# Nanobody variants against a putative Se/S carrier protein

The target is a putative Se/S carrier protein-like domain-containing protein from Halanaerobiales, possibly just one domain of it.

Target sequence: MEEKQKYNLIIFNSTHQALAAEDLLLAANCKFNLVPILPEISADCGLAIRFQIEQTEILNLLKQAKIEMAGYYKVVKSGINKNITQLEI

Starting nanobody, numbered sequentially along the chain: QVQLVESGGGLVQAGGSLRLSCAASGSLFSAFNLGWYRQAPGKERELVAAIDSGGSTNYADSVKGRFTISRDNAKNTVYLQMNSLKPEDTAVYYCNFILNWRRGGLLGKVEYWGKGTPVTVSS

Predicted starting complex, target first:
């Protein structure tokens, strides 16, 4: 039985917003990755912030900084399978 | 949701002491600059004391030598020790958490405020 990986993704309307989010999270010493948007979410090339599901403060920080977000997702990965659930911002 | 909870306010005689505490939820506390502000009735909110993420402190002239700000990053708490209290220290005291960051070429700020704790110093 393969171990499941769980993580959150936040996607943005523009590269500028994604880079602003990165700058904010670096300033706050948050643990995260800047990654491409999953093809399952959008056919367009773009950037997303990936972080652990326990880090609930990241969404709140982005909201407080008034960084517009295009989507918020939970990803559960088991082997090659991904289950993507859209969450409410 | 980040919430700031102040405690330690109340009524005290002139010359007395109070210790205010402000606790935050979450793991981001150590990156923030922290401060205490106060607002007396009919007056503008003013800075009382600040402590940055590196531990450097700054005080209003009116409280210097009497008040001490400190932070405990393990407890996500900022303190204000208030000694030699005067009637003019009567105010609602607010804690404030600020994160400064660069948003492209512009300076950005994330800011949280507590709801305030009243302090009354009687003569």
């Amino acid at each position: 039985m393969e171990e499941k990986q769980k993580y959150n993704l936040i996607i943005f309307n523009s590269t500028h917003q994604a880079l602003a989010a990165e700058d904010l999270l670096l300033a706050a010493n948050c643990k995260f990755n800047l990654v491409p948007i999953l093809p399952e979410i959008s056919a367009d090339c773009g950037l997303a912030i990936r972080f652990q599901i326990e880090q609930t403060e990241i969404l709140n920080l982005l909201k407080q900084a008034k960084i517009e977000m295009a989507g918020y997702y939970k990803v559960v990965k088991s082997g090659i399978n991904k289950n993507i659930t859209q969450l409410e911002i | 949701q980040v919430q700031l909870v102040e405690s330690g306010g109340g009524l005290v005689q002139a010359g007395g002491s109070l210790r205010l505490s402000c606790a935050a939820s979450g793991s981001l506390f150590s990156a923030f600059n922290l401060g205490w502000y106060r607002q007396a009735p009919g007056k503008e909110r003013e800075l009382v004391a600040a402590i940055d993420s590196g531990g450097s402190t700054n005080y209003a002239d009116s409280v210097k030598g009497r008040f001490t700000i400190s932070r405990d990053n393990a407890k996500n708490t900022v303190y204000l020790q208030m000694n030699s209290l005067k009637p003019e220290d009567t105010a609602v005291y607010y804690c404030n958490f600020i994160l400064n960051w660069r948003r492209g070429g512009l300076l950005g700020k994330v800011e949280y405020w507590g709801k305030g704790t009243p302090v009354t110093v009687s003569s």

All structures and effects described here are unverified predictions from a structural model, not measurements.

## CDR3 and CDR1 along the target's helices

Here's what L99F with E111Y did to the binder: predicted affinity fell sharply. In CDR3, L99 had rested on the target's A27 and A28, while E111 hydrogen-bonded to target Q64 through its backbone. The variant could not be placed reliably. A phenyl ring may be too bulky against those alanines, but either change could have been responsible.

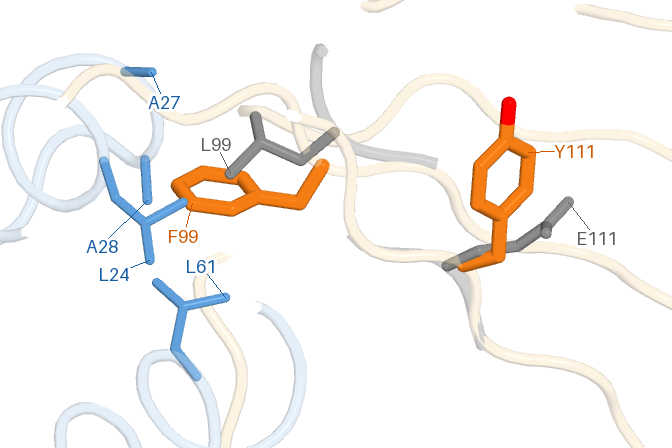
L99F from the L99F/E111Y variant, overlaid on the parent's pose near target L24, A27, A28 and L61, with the old side chain gray, the new one orange and target residues blue. Each close-up shows one of several predicted models, with close polar atoms joined by dashes; a bond that most other predictions lack is treated as absent in the text.

The V110A variant lost much of its predicted affinity. This CDR3 valine had sat against the target's L61, Q64 and A65, and with alanine there was no dependable binding pose. Since this was the only change, the two missing methyl groups probably filled an important space along that helix.

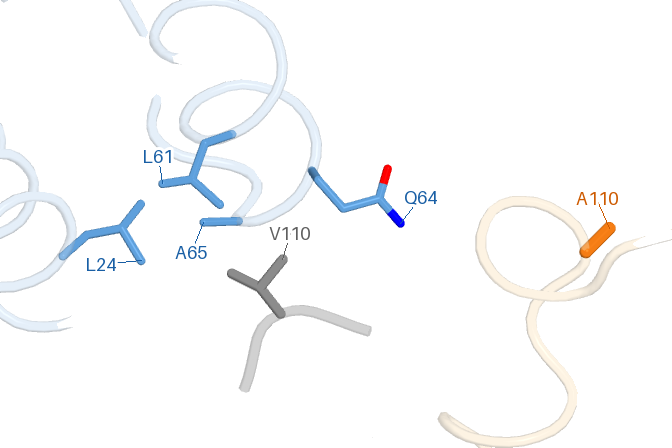
V110A overlaid on the parent's pose beside target L24, L61, Q64 and A65.

Modeling suggested that, with S27K and F32N, the binder lost a great deal of affinity. Neither CDR1 residue had done much directly: S27 grazed target E57, and F32 had no consistent contact. The variant's pose was uncertain, and those contacts don't explain the loss. One possibility is that the phenyl ring supported the loop's shape.

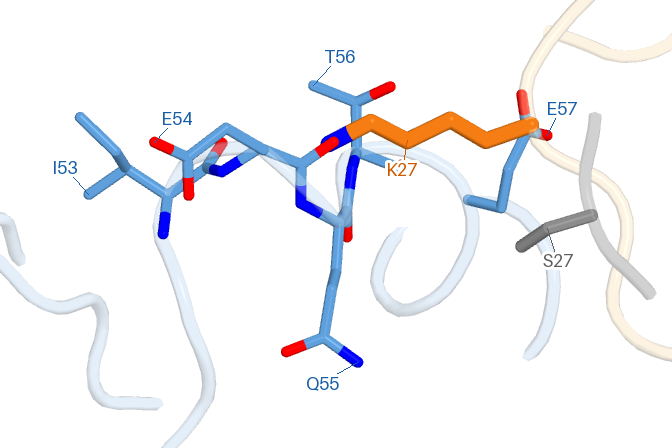
S27K overlaid on the parent's pose near target residues I53 to E57.

Combining L28D with R103Y lowered predicted affinity. L28, in CDR1, had nestled against target C30, E57 and L61, whereas R103, in CDR3, only brushed A20, A65, K66 and I67. No clear pose emerged. Aspartate would remove a greasy contact and bring negative charge near E57, a plausible but unisolated cause.

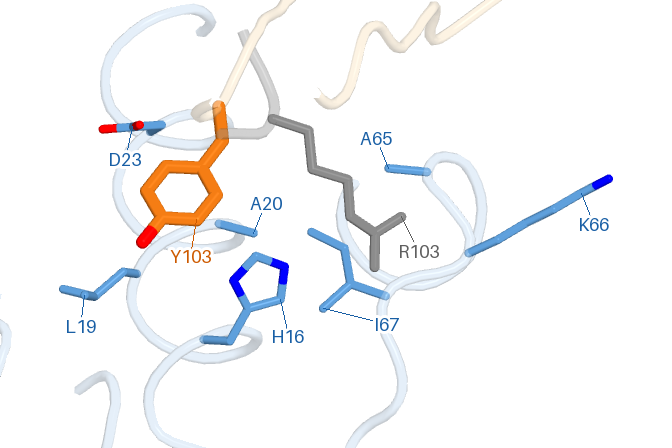
R103Y with nearby target residues, including A20, A65, K66 and I67.

The L99M/R103P variant also lost affinity in the model, and its placement was unreliable. Methionine offered the target's A27 and A28 a more flexible partner than leucine, while proline replaced a lightly touching arginine and restricted the CDR3 backbone. Either could have unsettled the loop.

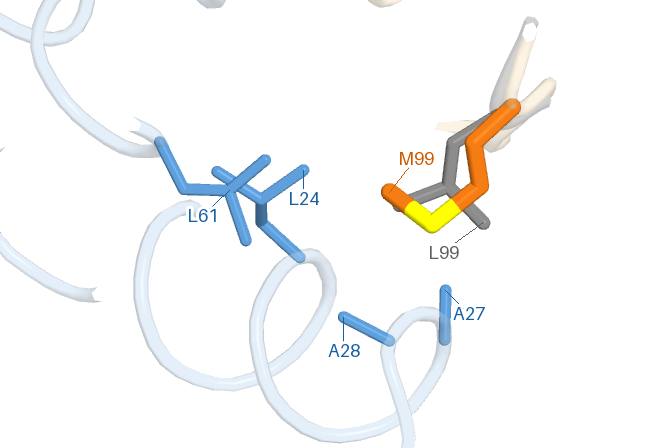
L99M beside target L24, A27, A28 and L61.

With G26K and Y112K, modeling pointed to a large loss of affinity. G26 in CDR1 had no regular partner, but Y112 in CDR3 had lain against target Q64. The variant found no convincing pose. Lysine lacks tyrosine's flat packing face, though giving up glycine's backbone freedom may also have mattered.

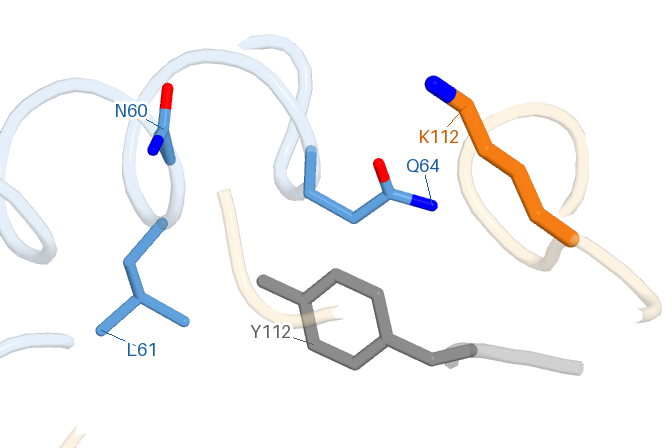
Y112K overlaid on the parent's pose near target N60, L61 and Q64.

## CDR3 at the patch around target L24

Here's what W101L with Y112Q did: it cut predicted affinity steeply. The binder's W101 had covered target A20, D23, L24 and I67, and Y112 had leaned on Q64. Removing both rings left no trustworthy pose, perhaps because the smaller replacements covered too little surface.

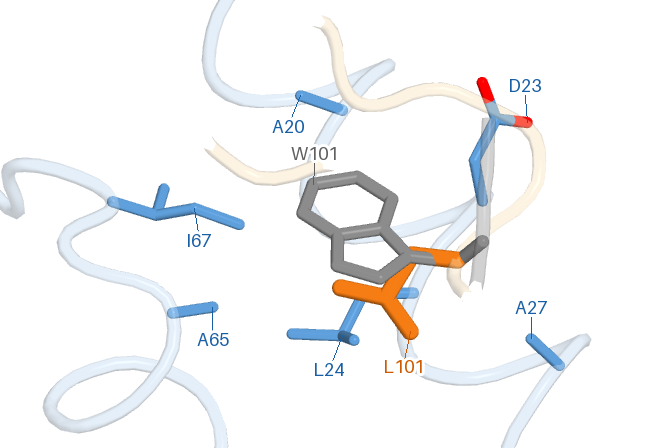
W101L overlaid on the parent's pose among target A20, D23, L24, A27, A65 and I67.

The W101I/R103F variant suffered a large predicted loss as well, again without a settled pose. Isoleucine is hydrophobic, but its short, branched shape is a poor copy of the ring that had reached from target A20 to I67. The effect of swapping the lightly engaged arginine for phenylalanine could not be separated out.

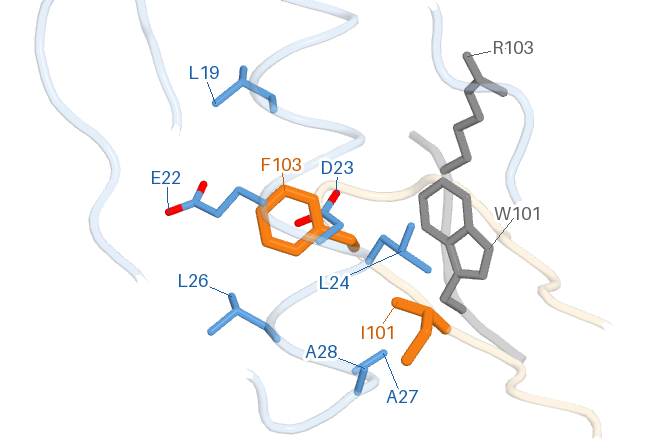
W101I and R103F overlaid on the parent's pose near target L19, E22, D23, L24 and A27.

Modeling suggested that, upon W101Y, the binder gained affinity. Tyrosine kept the contacts with target D23 and L24, gave up A20 and I67, and picked up A65. Elsewhere, the binder's L99 reached target L61, and its R103 formed a hydrogen bond to the backbone of target K66. The smaller ring apparently let CDR3 seat better while still presenting a flat face. This variant became the parent.

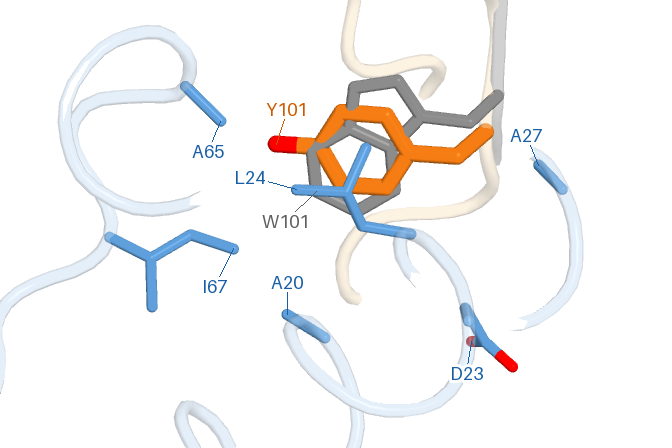
W101Y among target A20, D23, L24, A27, A65 and I67.

## The rings and loops around target E57, L61 and Q64

Making Y112F on that parent reduced predicted affinity. Phenylalanine still met target Q64 and also touched L61, while the binder's L99 lost its own contact with L61. Only a hydroxyl had been removed, so that polar group may suit this spot beside a glutamine, although no specific hydrogen bond accounted for it.

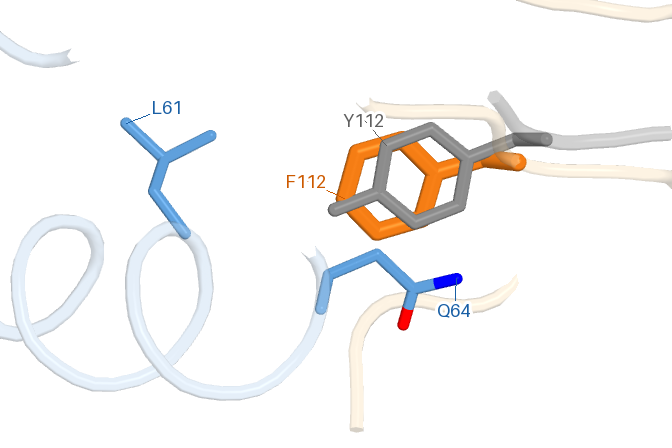
Y112F beside target L61 and Q64.

The S27Y/N100Y variant gained predicted affinity and was carried forward. In the parent, S27 had hydrogen-bonded to target E57, and tyrosine now packed against that residue instead. Position 100 in CDR3 only skimmed target A27, before and after. CDR1 also rearranged: F29 gained contacts with target A28, C30 and E57, while L28 let go of E57 and L61, and L99 left L61. The new aromatic packing is an attractive explanation, but neither change was tested alone.

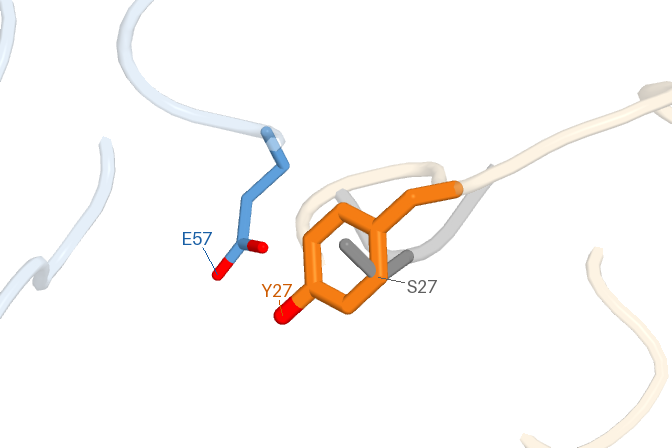
S27Y beside target E57, with the parent overlaid on the variant's pose.

## The CDR3 ring and its partners in both loops

With Y101F and G105R, modeling indicated a further gain, and both changes entered the parent. Y101 had by then been touching only target D23 and L24, whereas phenylalanine also reached A65 and I67. Dropping the hydroxyl plausibly suited this mostly nonpolar patch. Position 105 in CDR3 had no lasting contact as either glycine or arginine, though an indirect contribution remained possible.

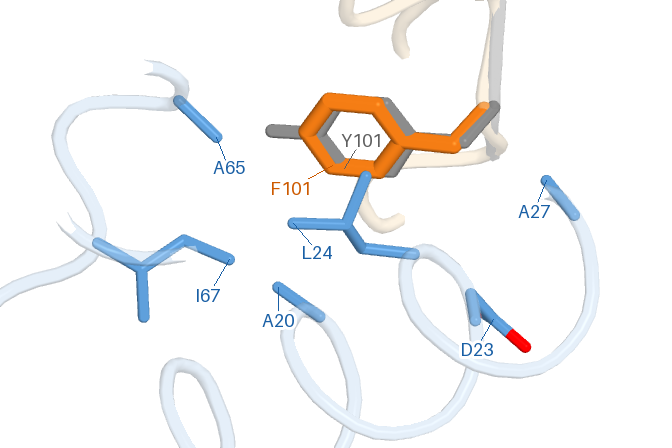
Y101F among target A20, D23, L24, A27, A65 and I67.

Here's what F101M with Y112F did to the new parent: predicted affinity dropped heavily. No reliable pose remained to preserve F101's contacts with target D23, L24, A65 and I67, or Y112's with Q64. Y112F had already been unfavorable alone, and replacing a rigid ring with flexible methionine may have added to the damage.

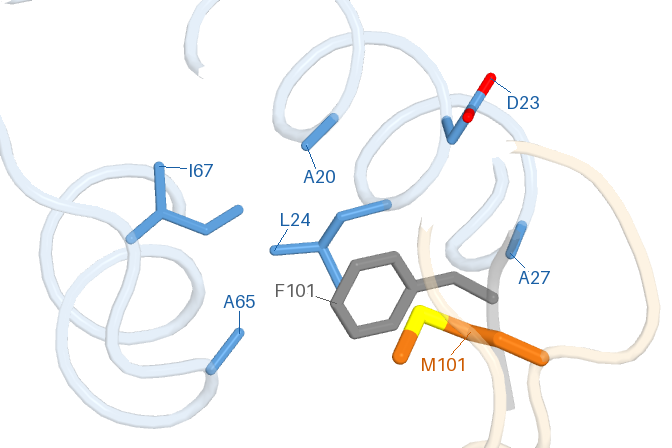
F101M among target A20, D23, L24, A27, A65 and I67.

The Y27K/F101Q variant lost much of its modeled affinity and could not be positioned with confidence. It removed both the CDR1 ring on target E57 and the CDR3 ring near L24 and I67. Glutamine seems too polar for the latter patch, and any attraction between lysine and E57 was evidently not enough to compensate.

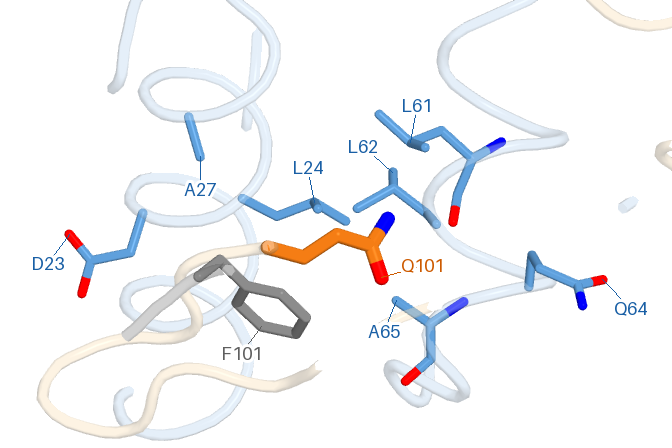
F101Q overlaid on the parent's pose near target D23, L24, A27, L61 and A65.

Modeling suggested that F32V alone cost the binder a great deal of affinity. In this parent, F32 had come to rest on target L61, and valine made no stable contact in its place. The binder's Y27 gained target A28 and L61, and its R102 gained a backbone hydrogen bond to D23, while its A31 lost A28. Those new contacts did not make up the difference. The large ring probably both covered L61 and held CDR1 in position.

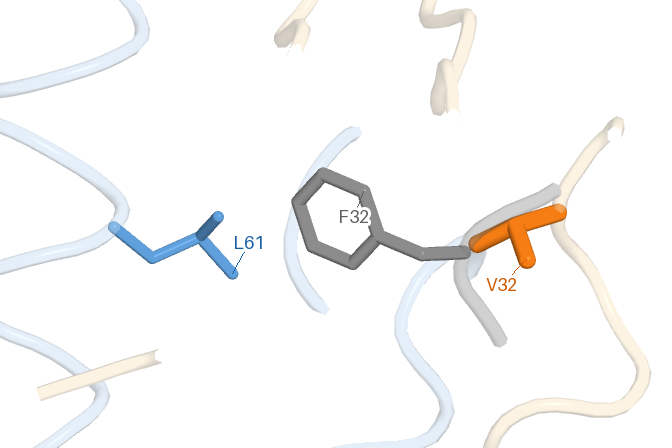
F32V beside target L61.

Pairing Y27S with K109P lowered predicted affinity sharply and left the pose unresolved. Serine removed the ring lying on target E57, but earlier parents had docked with serine there. K109 in CDR3 had no steady partner, so proline may have acted by distorting the backbone next to the binder's V110 and E111. The two effects could not be separated.

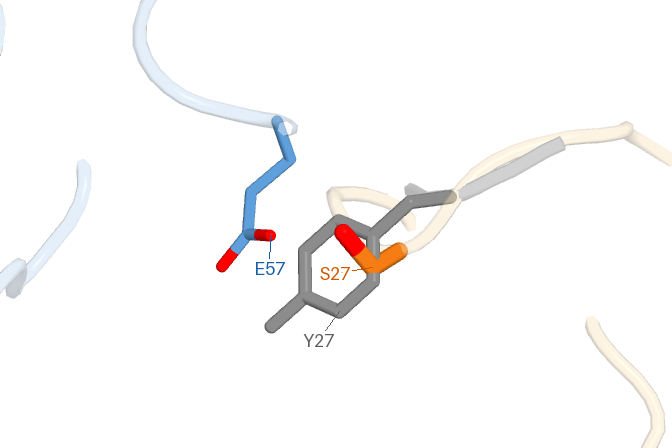
Y27S overlaid on the parent's pose beside target E57.

The Y27F/F101W variant showed a large predicted loss. F27 still lay on target E57, and W101 kept all of phenylalanine's partners while adding A20. However, the binder's R102 came off target D23, and R103 lost its hydrogen bond to the K66 backbone. That bond had appeared when tryptophan was first replaced, suggesting that the larger ring displaces its neighbors. The missing hydroxyl at position 27 may have contributed too.

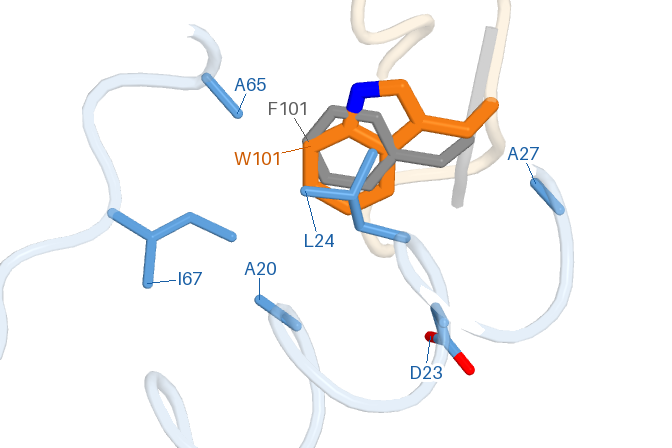
F101W among target A20, D23, L24, A27, A65 and I67.

With F101S and R102H, modeling suggested a severe loss of affinity, with no credible pose. Serine is far too small to cover target D23, L24, A65 and I67 as the ring had. Histidine also replaced an arginine that had lain against the acidic D23, probably weakening any charge attraction. Both may have counted.

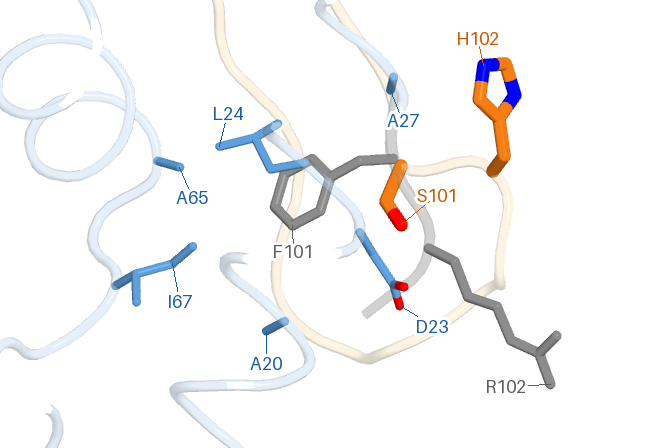
F101S and R102H near target A20, D23, L24, A27, A65 and I67.

## The whole interface

The best design was the Y101F/G105R variant, which differed from the start by S27Y, N100Y, W101F and G105R. Its predicted binding was far better than the starting nanobody's, and its interface was modeled with confidence.

Final sequence: QVQLVESGGGLVQAGGSLRLSCAASGYLFSAFNLGWYRQAPGKERELVAAIDSGGSTNYADSVKGRFTISRDNAKNTVYLQMNSLKPEDTAVYYCNFILYFRRGRLLGKVEYWGKGTPVTVSS

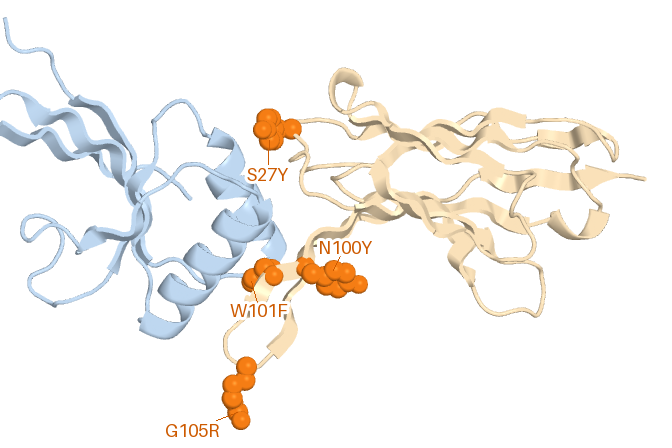
The final complex, with the target pale blue, the binder pale orange and side chains that differ from the start shown as orange spheres.

The predictions favor a binder that covers the target's nonpolar helix surfaces with well-sized side chains. In CDR3, that means a single aromatic ring at 101, with phenylalanine over target D23, L24, A65 and I67 in the best design. It also means valine at 110 against L24, L61, Q64 and A65, and tyrosine at 112 on Q64. Leucine at 99 covered A27 and A28, though its replacements were only tried in pairs.

In CDR1, the favored arrangement had F32 on target L61, F29 across A28, C30, E57 and L61, A31 on A28, and Y27 on E57. Polar groups completed the interface: the binder's R102 lay against D23, R103 hydrogen-bonded to the backbone of A65 and K66, and the E111 backbone bonded to Q64.

The clearest things to avoid, each predicted from a single change, are shrinking V110 or F32, removing the Y112 hydroxyl, and using tryptophan at 101. Nonaromatic residues at 101 and prolines in CDR3 also fared poorly, though always alongside another change. Extra contacts at one position were no guarantee of a predicted gain when neighboring residues lost theirs.